# Fitting a nanobody to an anti-sigma factor antagonist

Our starting design is a 123-residue nanobody that lies against a mostly helical surface of an anti-sigma factor antagonist from Streptosporangiaceae. Every structure and outcome here is computed rather than measured.

Target sequence: MTTRLGVTVSHEATHTLVTLTGELDVISGERLSTVFGKLSEEGGTRLVVDASELTFCDSMGLRLLLEAHDRAVEAGGFMKLAGVRGVFRRILTVTGLHAAFPIYETLADALETLDD

Starting design: EVQLLESGGGEVQPGGSLRLSCAASGFTISDYLMSWYRQAPGKQREWVSIIMDSGFTSYAESVKGRFTISRDNAKNTLYLQMSSLRAEDTAVYYCARLNEEALYGDPDTFLYWGQGTLVTVKP

In silico complex, binder last:
Amino acid sequence: MTTRLGVTVSHEATHTLVTLTGELDVISGERLSTVFGKLSEEGGTRLVVDASELTFCDSMGLRLLLEAHDRAVEAGGFMKLAGVRGVFRRILTVTGLHAAFPIYETLADALETLDD
Amino acid sequence: EVQLLESGGGEVQPGGSLRLSCAASGFTISDYLMSWYRQAPGKQREWVSIIMDSGFTSYAESVKGRFTISRDNAKNTLYLQMSSLRAEDTAVYYCARLNEEALYGDPDTFLYWGQGTLVTVKP
Repeated sequence: MTTRLGVTVSHEATHTLVTLTGELDVISGERLSTVFGKLSEEGGTRLVVDASELTFCDSMGLRLLLEAHDRAVEAGGFMKLAGVRGVFRRILTVTGLHAAFPIYETLADALETLDD
Repeated sequence: EVQLLESGGGEVQPGGSLRLSCAASGFTISDYLMSWYRQAPGKQREWVSIIMDSGFTSYAESVKGRFTISRDNAKNTLYLQMSSLRAEDTAVYYCARLNEEALYGDPDTFLYWGQGTLVTVKP
């Protein structure tokens, strides 16, 4: 099995940047879930997730992203998903889930949408 | 064989309410991500709401606060409770199941859906 997922958190002035590299699946997703849980406990509710180096995401990974988005919004914040391209973008578009959370082709595009 | 049968559509006045049902057969709905979509005449199909096998729900911004997705696992039935209906909600509504194993394959095979039920919100 492949469990190679890199998660990097960078606290910026107006948001928290979470950078994903590698493969997000049921096994590797536990790490990401722990990171999102810790951010929620610390009051980190303005999240930008950079998925531009994410090479694989299954339905369990998608569930994790949806749950993190809903948690951030319920806390009065947001979760924006950047770097959504190729097959991953096609999947989100065909399923309609691109409407479930804000998605952007590039990190720069996502950052341009931040308030204050 | 997987089948989804929507019902409960009809004509309603603005501000009114309707409850849509989706009877599923050939699979257990609590094992899957289940969703509602809609398509207005001449428009692309759009996502409305999803309920995850865990019970978490999410909604398109345009319906948040007005629509509620739910399921009855004993009846193997998915529901969409619609309230505060507006003219822009007029569409054919579709129940859909996401195919979890298809994420690596052809993206156009990620959904199984029913035949739809028409909701018309009158002026």

Numbering runs sequentially along each chain, not by an antibody scheme. In CDR1 and CDR2, binder L33, M52, D53 and F56 meet the target helix carrying R63, L66 and E67. Framework residues Y37, W47 and I50 cover the target's T95 to A100 stretch, while CDR3 reaches target F56, D58, S59, R90 and I91. Binder D53 and E100 both form salt bridges with target R63.

Each trial changes the template, meaning the best binder design so far.

## Trial 1: F110Y

Q: Is predicted binding to the target diminished in the F110Y variant?

A: No, it is essentially undiminished. This CDR3 ring still rests on target I91 and now touches V94 too. The hydroxyl seems tolerated, but the template keeps F110.

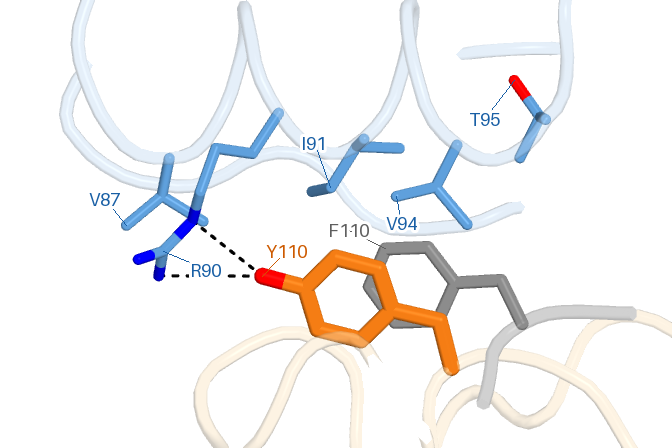
F110Y near target I91 and V94, with the old side chain gray, the new one orange and target residues blue. In every panel, a dashed line is a polar contact in that particular model; the text follows the consensus of the predictions, so the two can differ.

## Trial 2: T57H

Q: Does T57H represent an improvement in predicted binding?

A: No; it is neither better nor worse. Both side chains only graze target D70 from CDR2, which may be why the swap matters little. T57 stays.

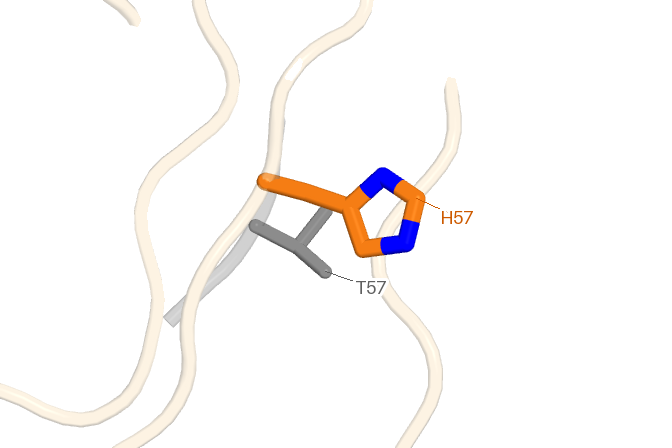
T57H, with no target residue close enough to draw.

## Trial 3: D53T and E100R

Q: What do D53T and E100R together do to complex formation?

A: They are predicted to leave it largely unaffected. Both salt bridges to target R63 disappear, although T53 in CDR2 still touches that arginine, and R100 in CDR3 merely brushes the target. The bridges appear dispensable here, and the template is unchanged.

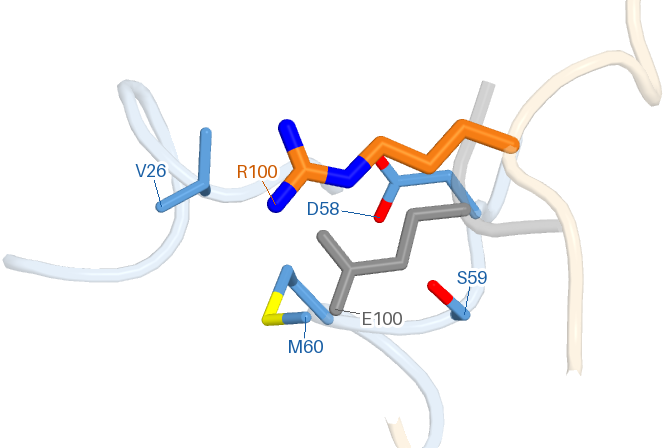
E100R near target V26, D58, S59 and M60, with the old binder overlaid on the new pose.

## Trial 4: L103F and P107E

Q: Is predicted binding diminished by L103F with P107E?

A: No; it is greatly enhanced. In CDR3, F103 keeps leucine's contacts with target D58, S59 and I91 and also reaches F88. Position 107 lets go of target R90, while binder Y104 gains a hydrogen bond to target D58. The larger ring plausibly fills the site better, though neither change is tested alone. Both enter the template.

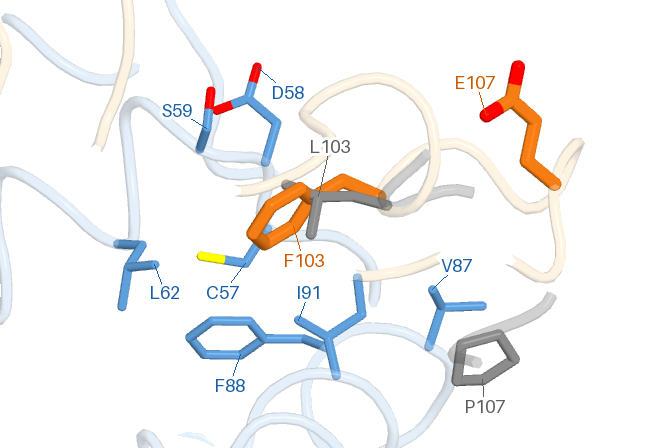
L103F and P107E, with target D58, S59, F88 and I91.

## Trial 5: F103N

Q: Does F103N improve predicted binding?

A: No, it is a large regression. The ring spans target D58, S59, F88 and I91, whereas the small, polar asparagine finds no steady partner. A new salt bridge from binder E107 to target R90 does not compensate, suggesting that the ring's packing matters more. F103 stays.

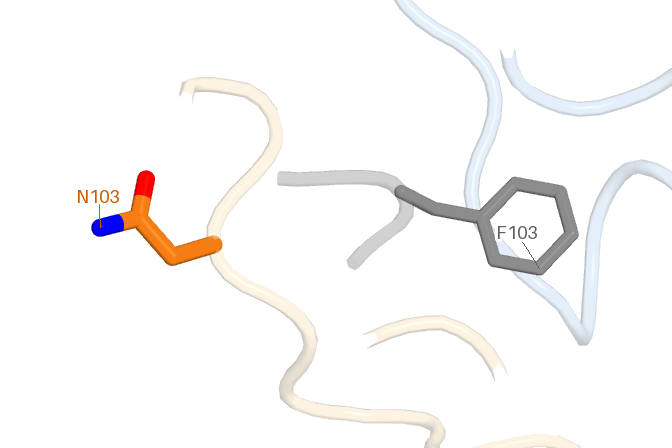
F103N, with the old binder overlaid on the new pose and no target residue near enough to draw.

## Trial 6: F56Y and E100D

Q: How do F56Y and E100D affect complex formation?

A: It is predicted to be strongly disfavoured. In CDR2, Y56 keeps target D70 but loses E67. The shorter D100 retains a hydrogen bond to target S59, but loses the packing there and the salt bridge to R63. Either change could be responsible, and neither is kept.

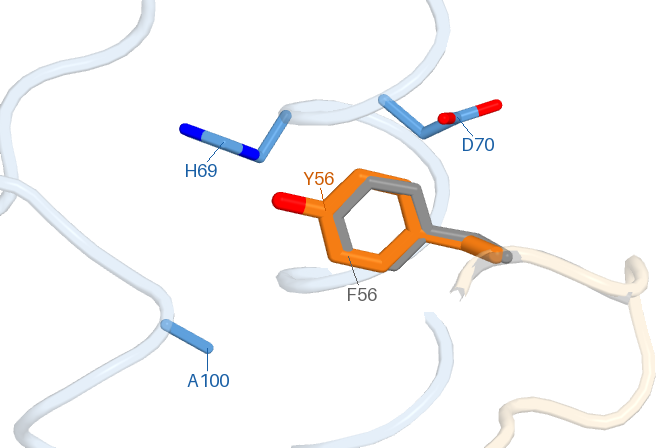
F56Y near target H69, D70 and A100, with the old binder overlaid on the new pose.

## Trial 7: M52F

Q: Is predicted binding diminished in the M52F variant?

A: No; it is enhanced. This CDR2 side chain keeps target R63 and L66 and trades E67 for L62, probably a better neighbour for a nonpolar group. Binder S58 gains a hydrogen bond to target D70, while binder D53 loses its salt bridge. F52 joins the template.

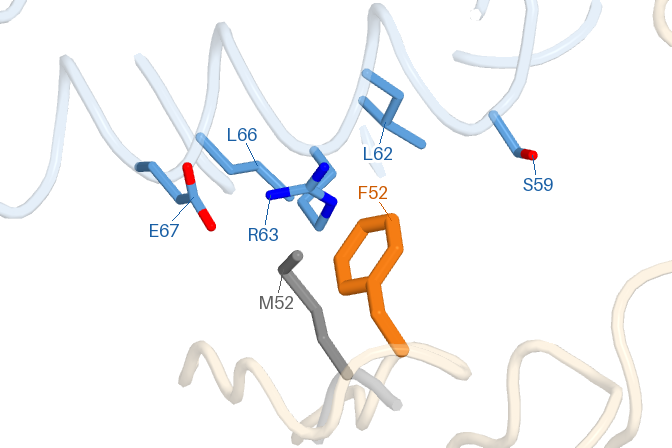
M52F beside target L62, R63, L66 and E67.

## Trial 8: F56S

Q: Does F56S represent an improvement in predicted binding?

A: No, a regression. The template's F56 now lies across target R63, L66 and E67. Serine touches R63 and hydrogen-bonds to E67 but misses L66, and the polar bond apparently cannot replace the ring's surface.

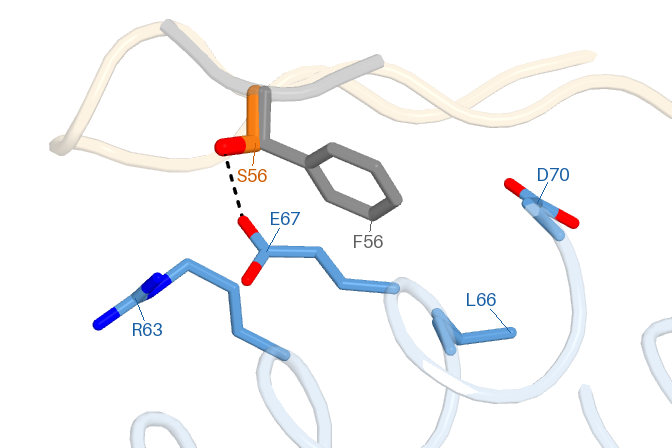
F56S beside target R63, L66 and E67.

## Trial 9: F56V

Q: What outcome would you predict for F56V?

A: Complex formation is predicted to be strongly disfavoured. Valine loses target R63 and L66, keeping only E67. Being hydrophobic seems insufficient without the reach of F56, which stays.

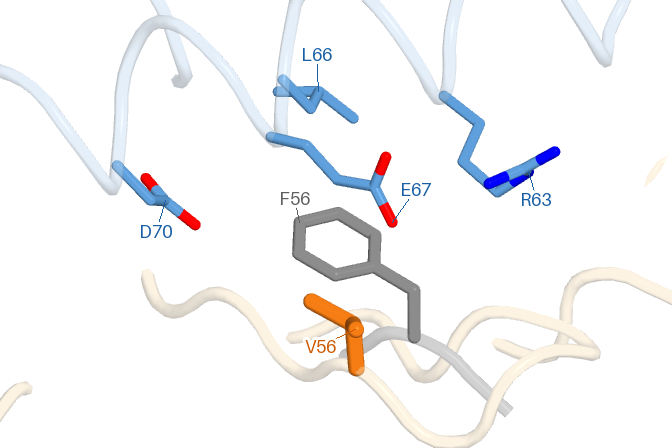
F56V with target R63, L66 and E67.

## Trial 10: S58H and F110Y

Q: Is predicted binding diminished by S58H with F110Y?

A: No, it is about the same. In CDR2, H58 preserves the hydrogen bond to target D70 and adds one to the backbone of target A100. Y110 matches phenylalanine's contacts with target R90, I91 and V94. The added bond brings no evident gain, so the template stands.

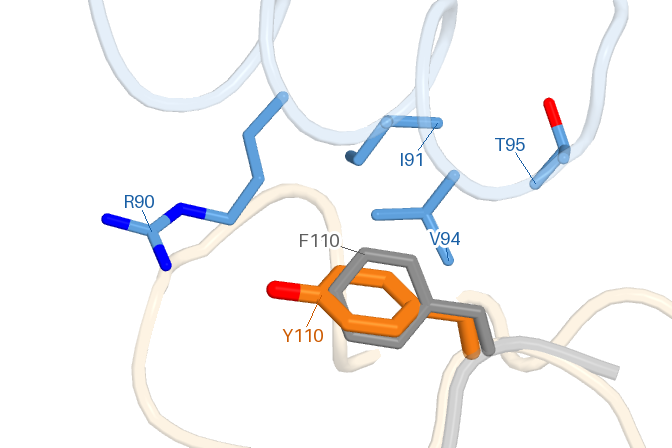
F110Y beside target R90, I91 and V94.

## Trial 11: F52Y

Q: Does F52Y improve predicted binding?

A: No, it is a step back. Tyrosine hydrogen-bonds to the backbone of target S59 and R63 but leaves L62 and L66. Satisfying the hydroxyl may pull the ring off those leucines. F52 stays.

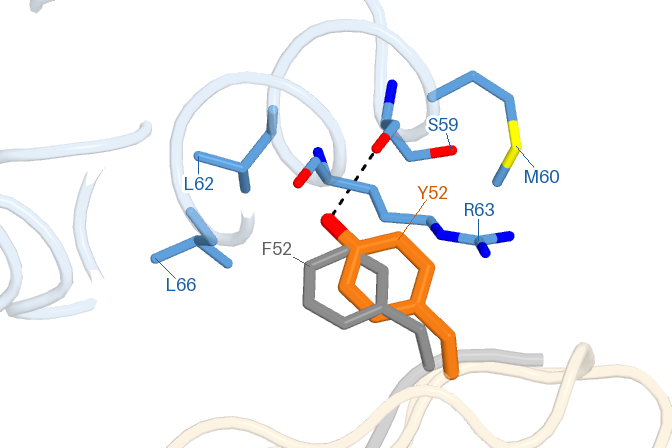
F52Y among target S59, M60, L62, R63 and L66.

## Trial 12: F52E

Q: What does F52E do to complex formation?

A: It is predicted to disfavour it strongly. Glutamate touches target R63, loses L62 and L66, and sits close to the like-charged E67. Repulsion probably compounds the lost packing, and the change is dropped.

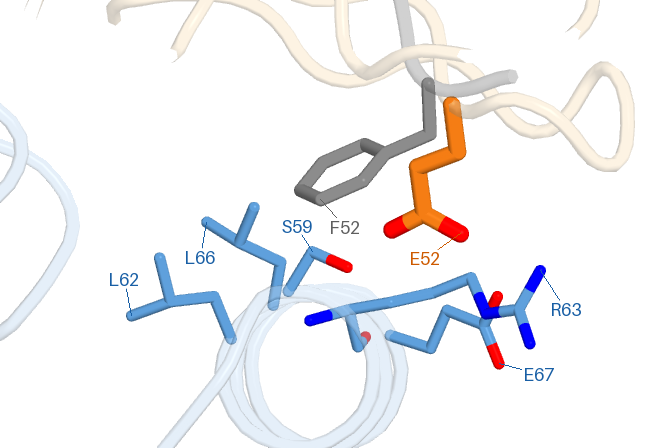
F52E near target L62, R63, L66 and E67.

## Trial 13: L111Y

Q: Is predicted binding diminished in the L111Y variant?

A: Yes, greatly. This CDR3 position still touches target T95 and adds a hydrogen bond to its backbone, but binder Y37 loses its packing against that threonine. Crowding is possible, though the contacts do not readily explain so large a drop. L111 stays.

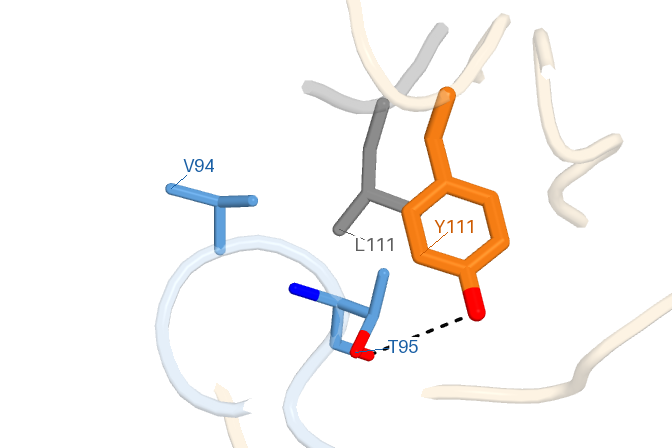
L111Y beside target V94 and T95.

## Trial 14: S58R

Q: Does S58R represent an improvement in predicted binding?

A: No, a large regression. Arginine replaces the hydrogen bond to target D70 with a salt bridge and touches target L66, but binder W47, F103 and L111 each lose contacts. The long side chain may shift the whole nanobody. S58 stays.

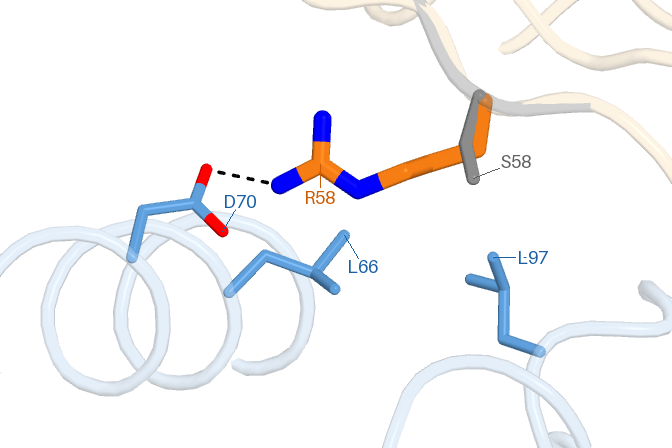
S58R near target L66, D70 and L97, with the old binder overlaid on the new pose.

## Trial 15: L33N and F103N

Q: How do L33N and F103N affect complex formation?

A: It is predicted to be disfavoured. In CDR1, N33 swaps packing against target S59 for a hydrogen bond, while N103 again loses the ring's contacts. Trial 5 suggests that F103N could account for the decline, leaving the role of L33N uncertain. Neither is kept.

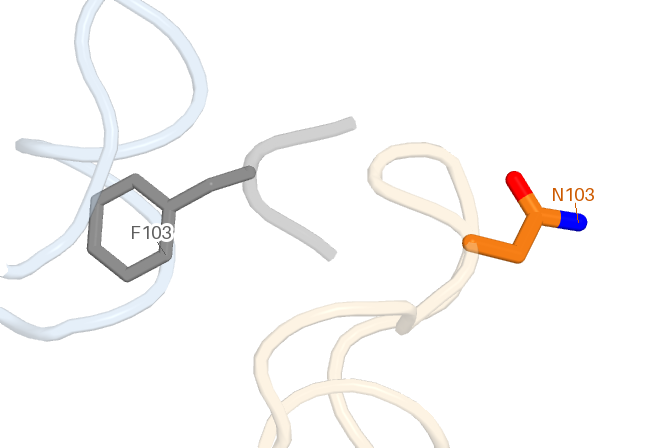
F103N, with the old binder overlaid on the new pose and no target residue within drawing range.

## Trial 16: F56M

Q: Is predicted binding diminished by F56M?

A: Yes, sharply. Methionine reaches target L66 and E67 but loses R63. A flexible chain seems a poor substitute for the flat ring, so the template keeps F56.

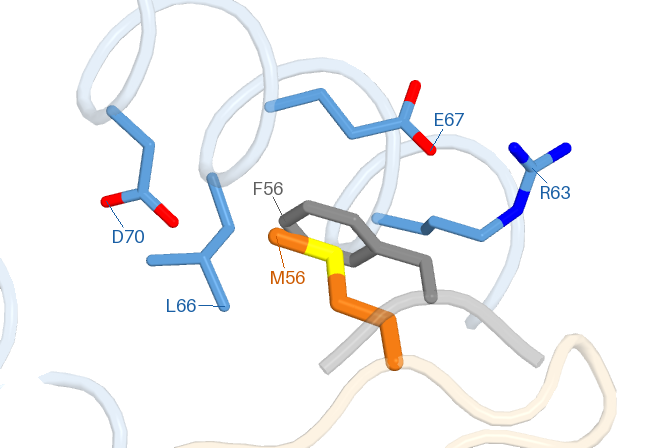
F56M beside target R63, L66 and E67.

## Trial 17: L33I

Q: Does L33I improve predicted binding?

A: Yes, it is an improvement. Leucine rests against target S59, whereas isoleucine hardly reaches it. Meanwhile, binder E100 gains packing against that serine, and binder S58 against target L66. The benefit may be indirect, with the different branching letting other residues settle. I33 enters the template.

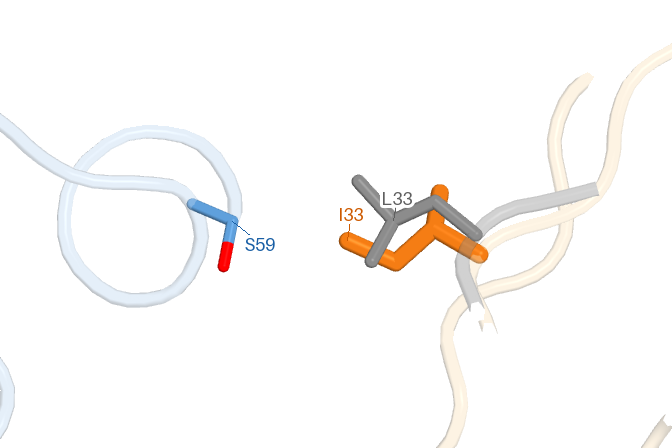
L33I near target S59.

## Trial 18: F56P

Q: What outcome would you predict for F56P?

A: Complex formation is predicted to be disfavoured. Proline keeps target R63 and E67 but loses L66, and it may also constrain the CDR2 backbone. F56 stays.

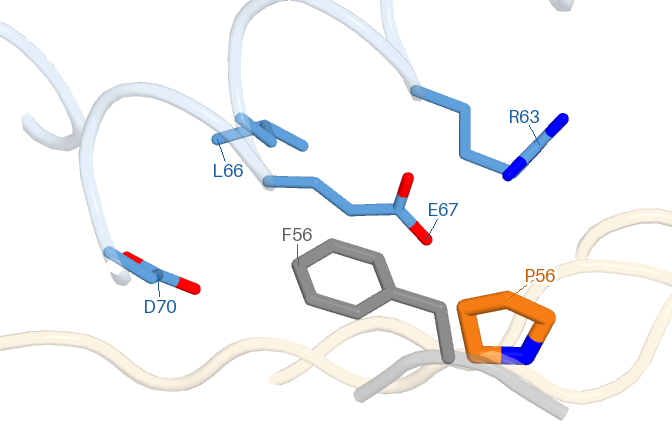
F56P near target R63, L66 and E67.

## Trial 19: F52W

Q: Is predicted binding diminished in the F52W variant?

A: Yes, diminished. Tryptophan touches target L62, R63 and L66 just as phenylalanine does, so the contacts leave the loss unexplained. The bulkier ring may fit less comfortably. F52 stays.

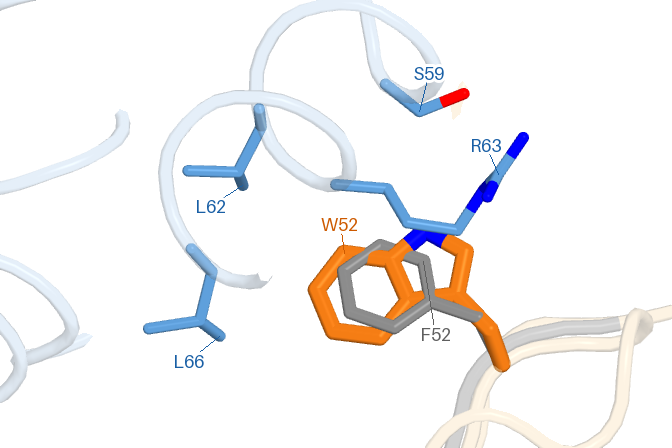
F52W against target L62, R63 and L66.

## What this target wants from a binder

The best design overall carries L33I, M52F, L103F and P107E. It ranks far above the start in predicted binding, and its interface is modelled with confidence.

Final design: EVQLLESGGGEVQPGGSLRLSCAASGFTISDYIMSWYRQAPGKQREWVSIIFDSGFTSYAESVKGRFTISRDNAKNTLYLQMSSLRAEDTAVYYCARLNEEAFYGDEDTFLYWGQGTLVTVKP

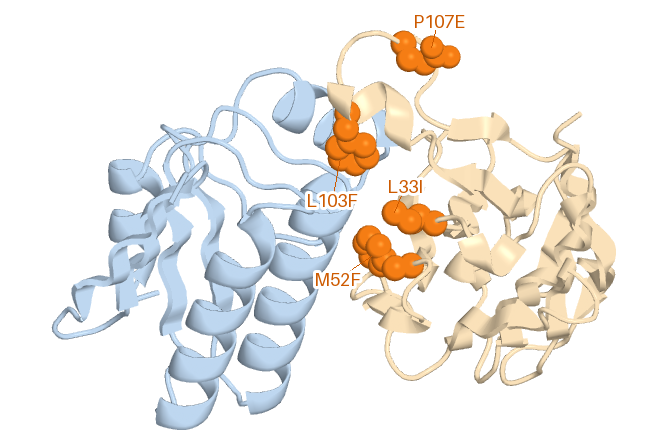
The final complex, with the target pale blue, the binder pale orange and side chains that differ from the start as orange spheres.

The predictions favour phenylalanine at three binder positions: 52 against target L62, R63 and L66; 56 across target R63, L66 and E67; and 103 against target D58, S59, F88 and I91. They also prefer isoleucine to leucine at binder position 33.

Around these, binder Y37 and L111 hold target T95, and binder W47 and I50 cover target L97, although the framework residues go untested. Serine or histidine at binder position 58 can hydrogen-bond to target D70, and phenylalanine or tyrosine at 110 suits target I91 and V94.

The predictions argue against a hydroxyl, a negative charge or a larger ring at binder position 52, non-aromatic residues at 56, arginine at 58, asparagine at 103 and tyrosine at 111. On this surface, they favour preserving close nonpolar packing over adding a hydrogen bond or salt bridge at its expense.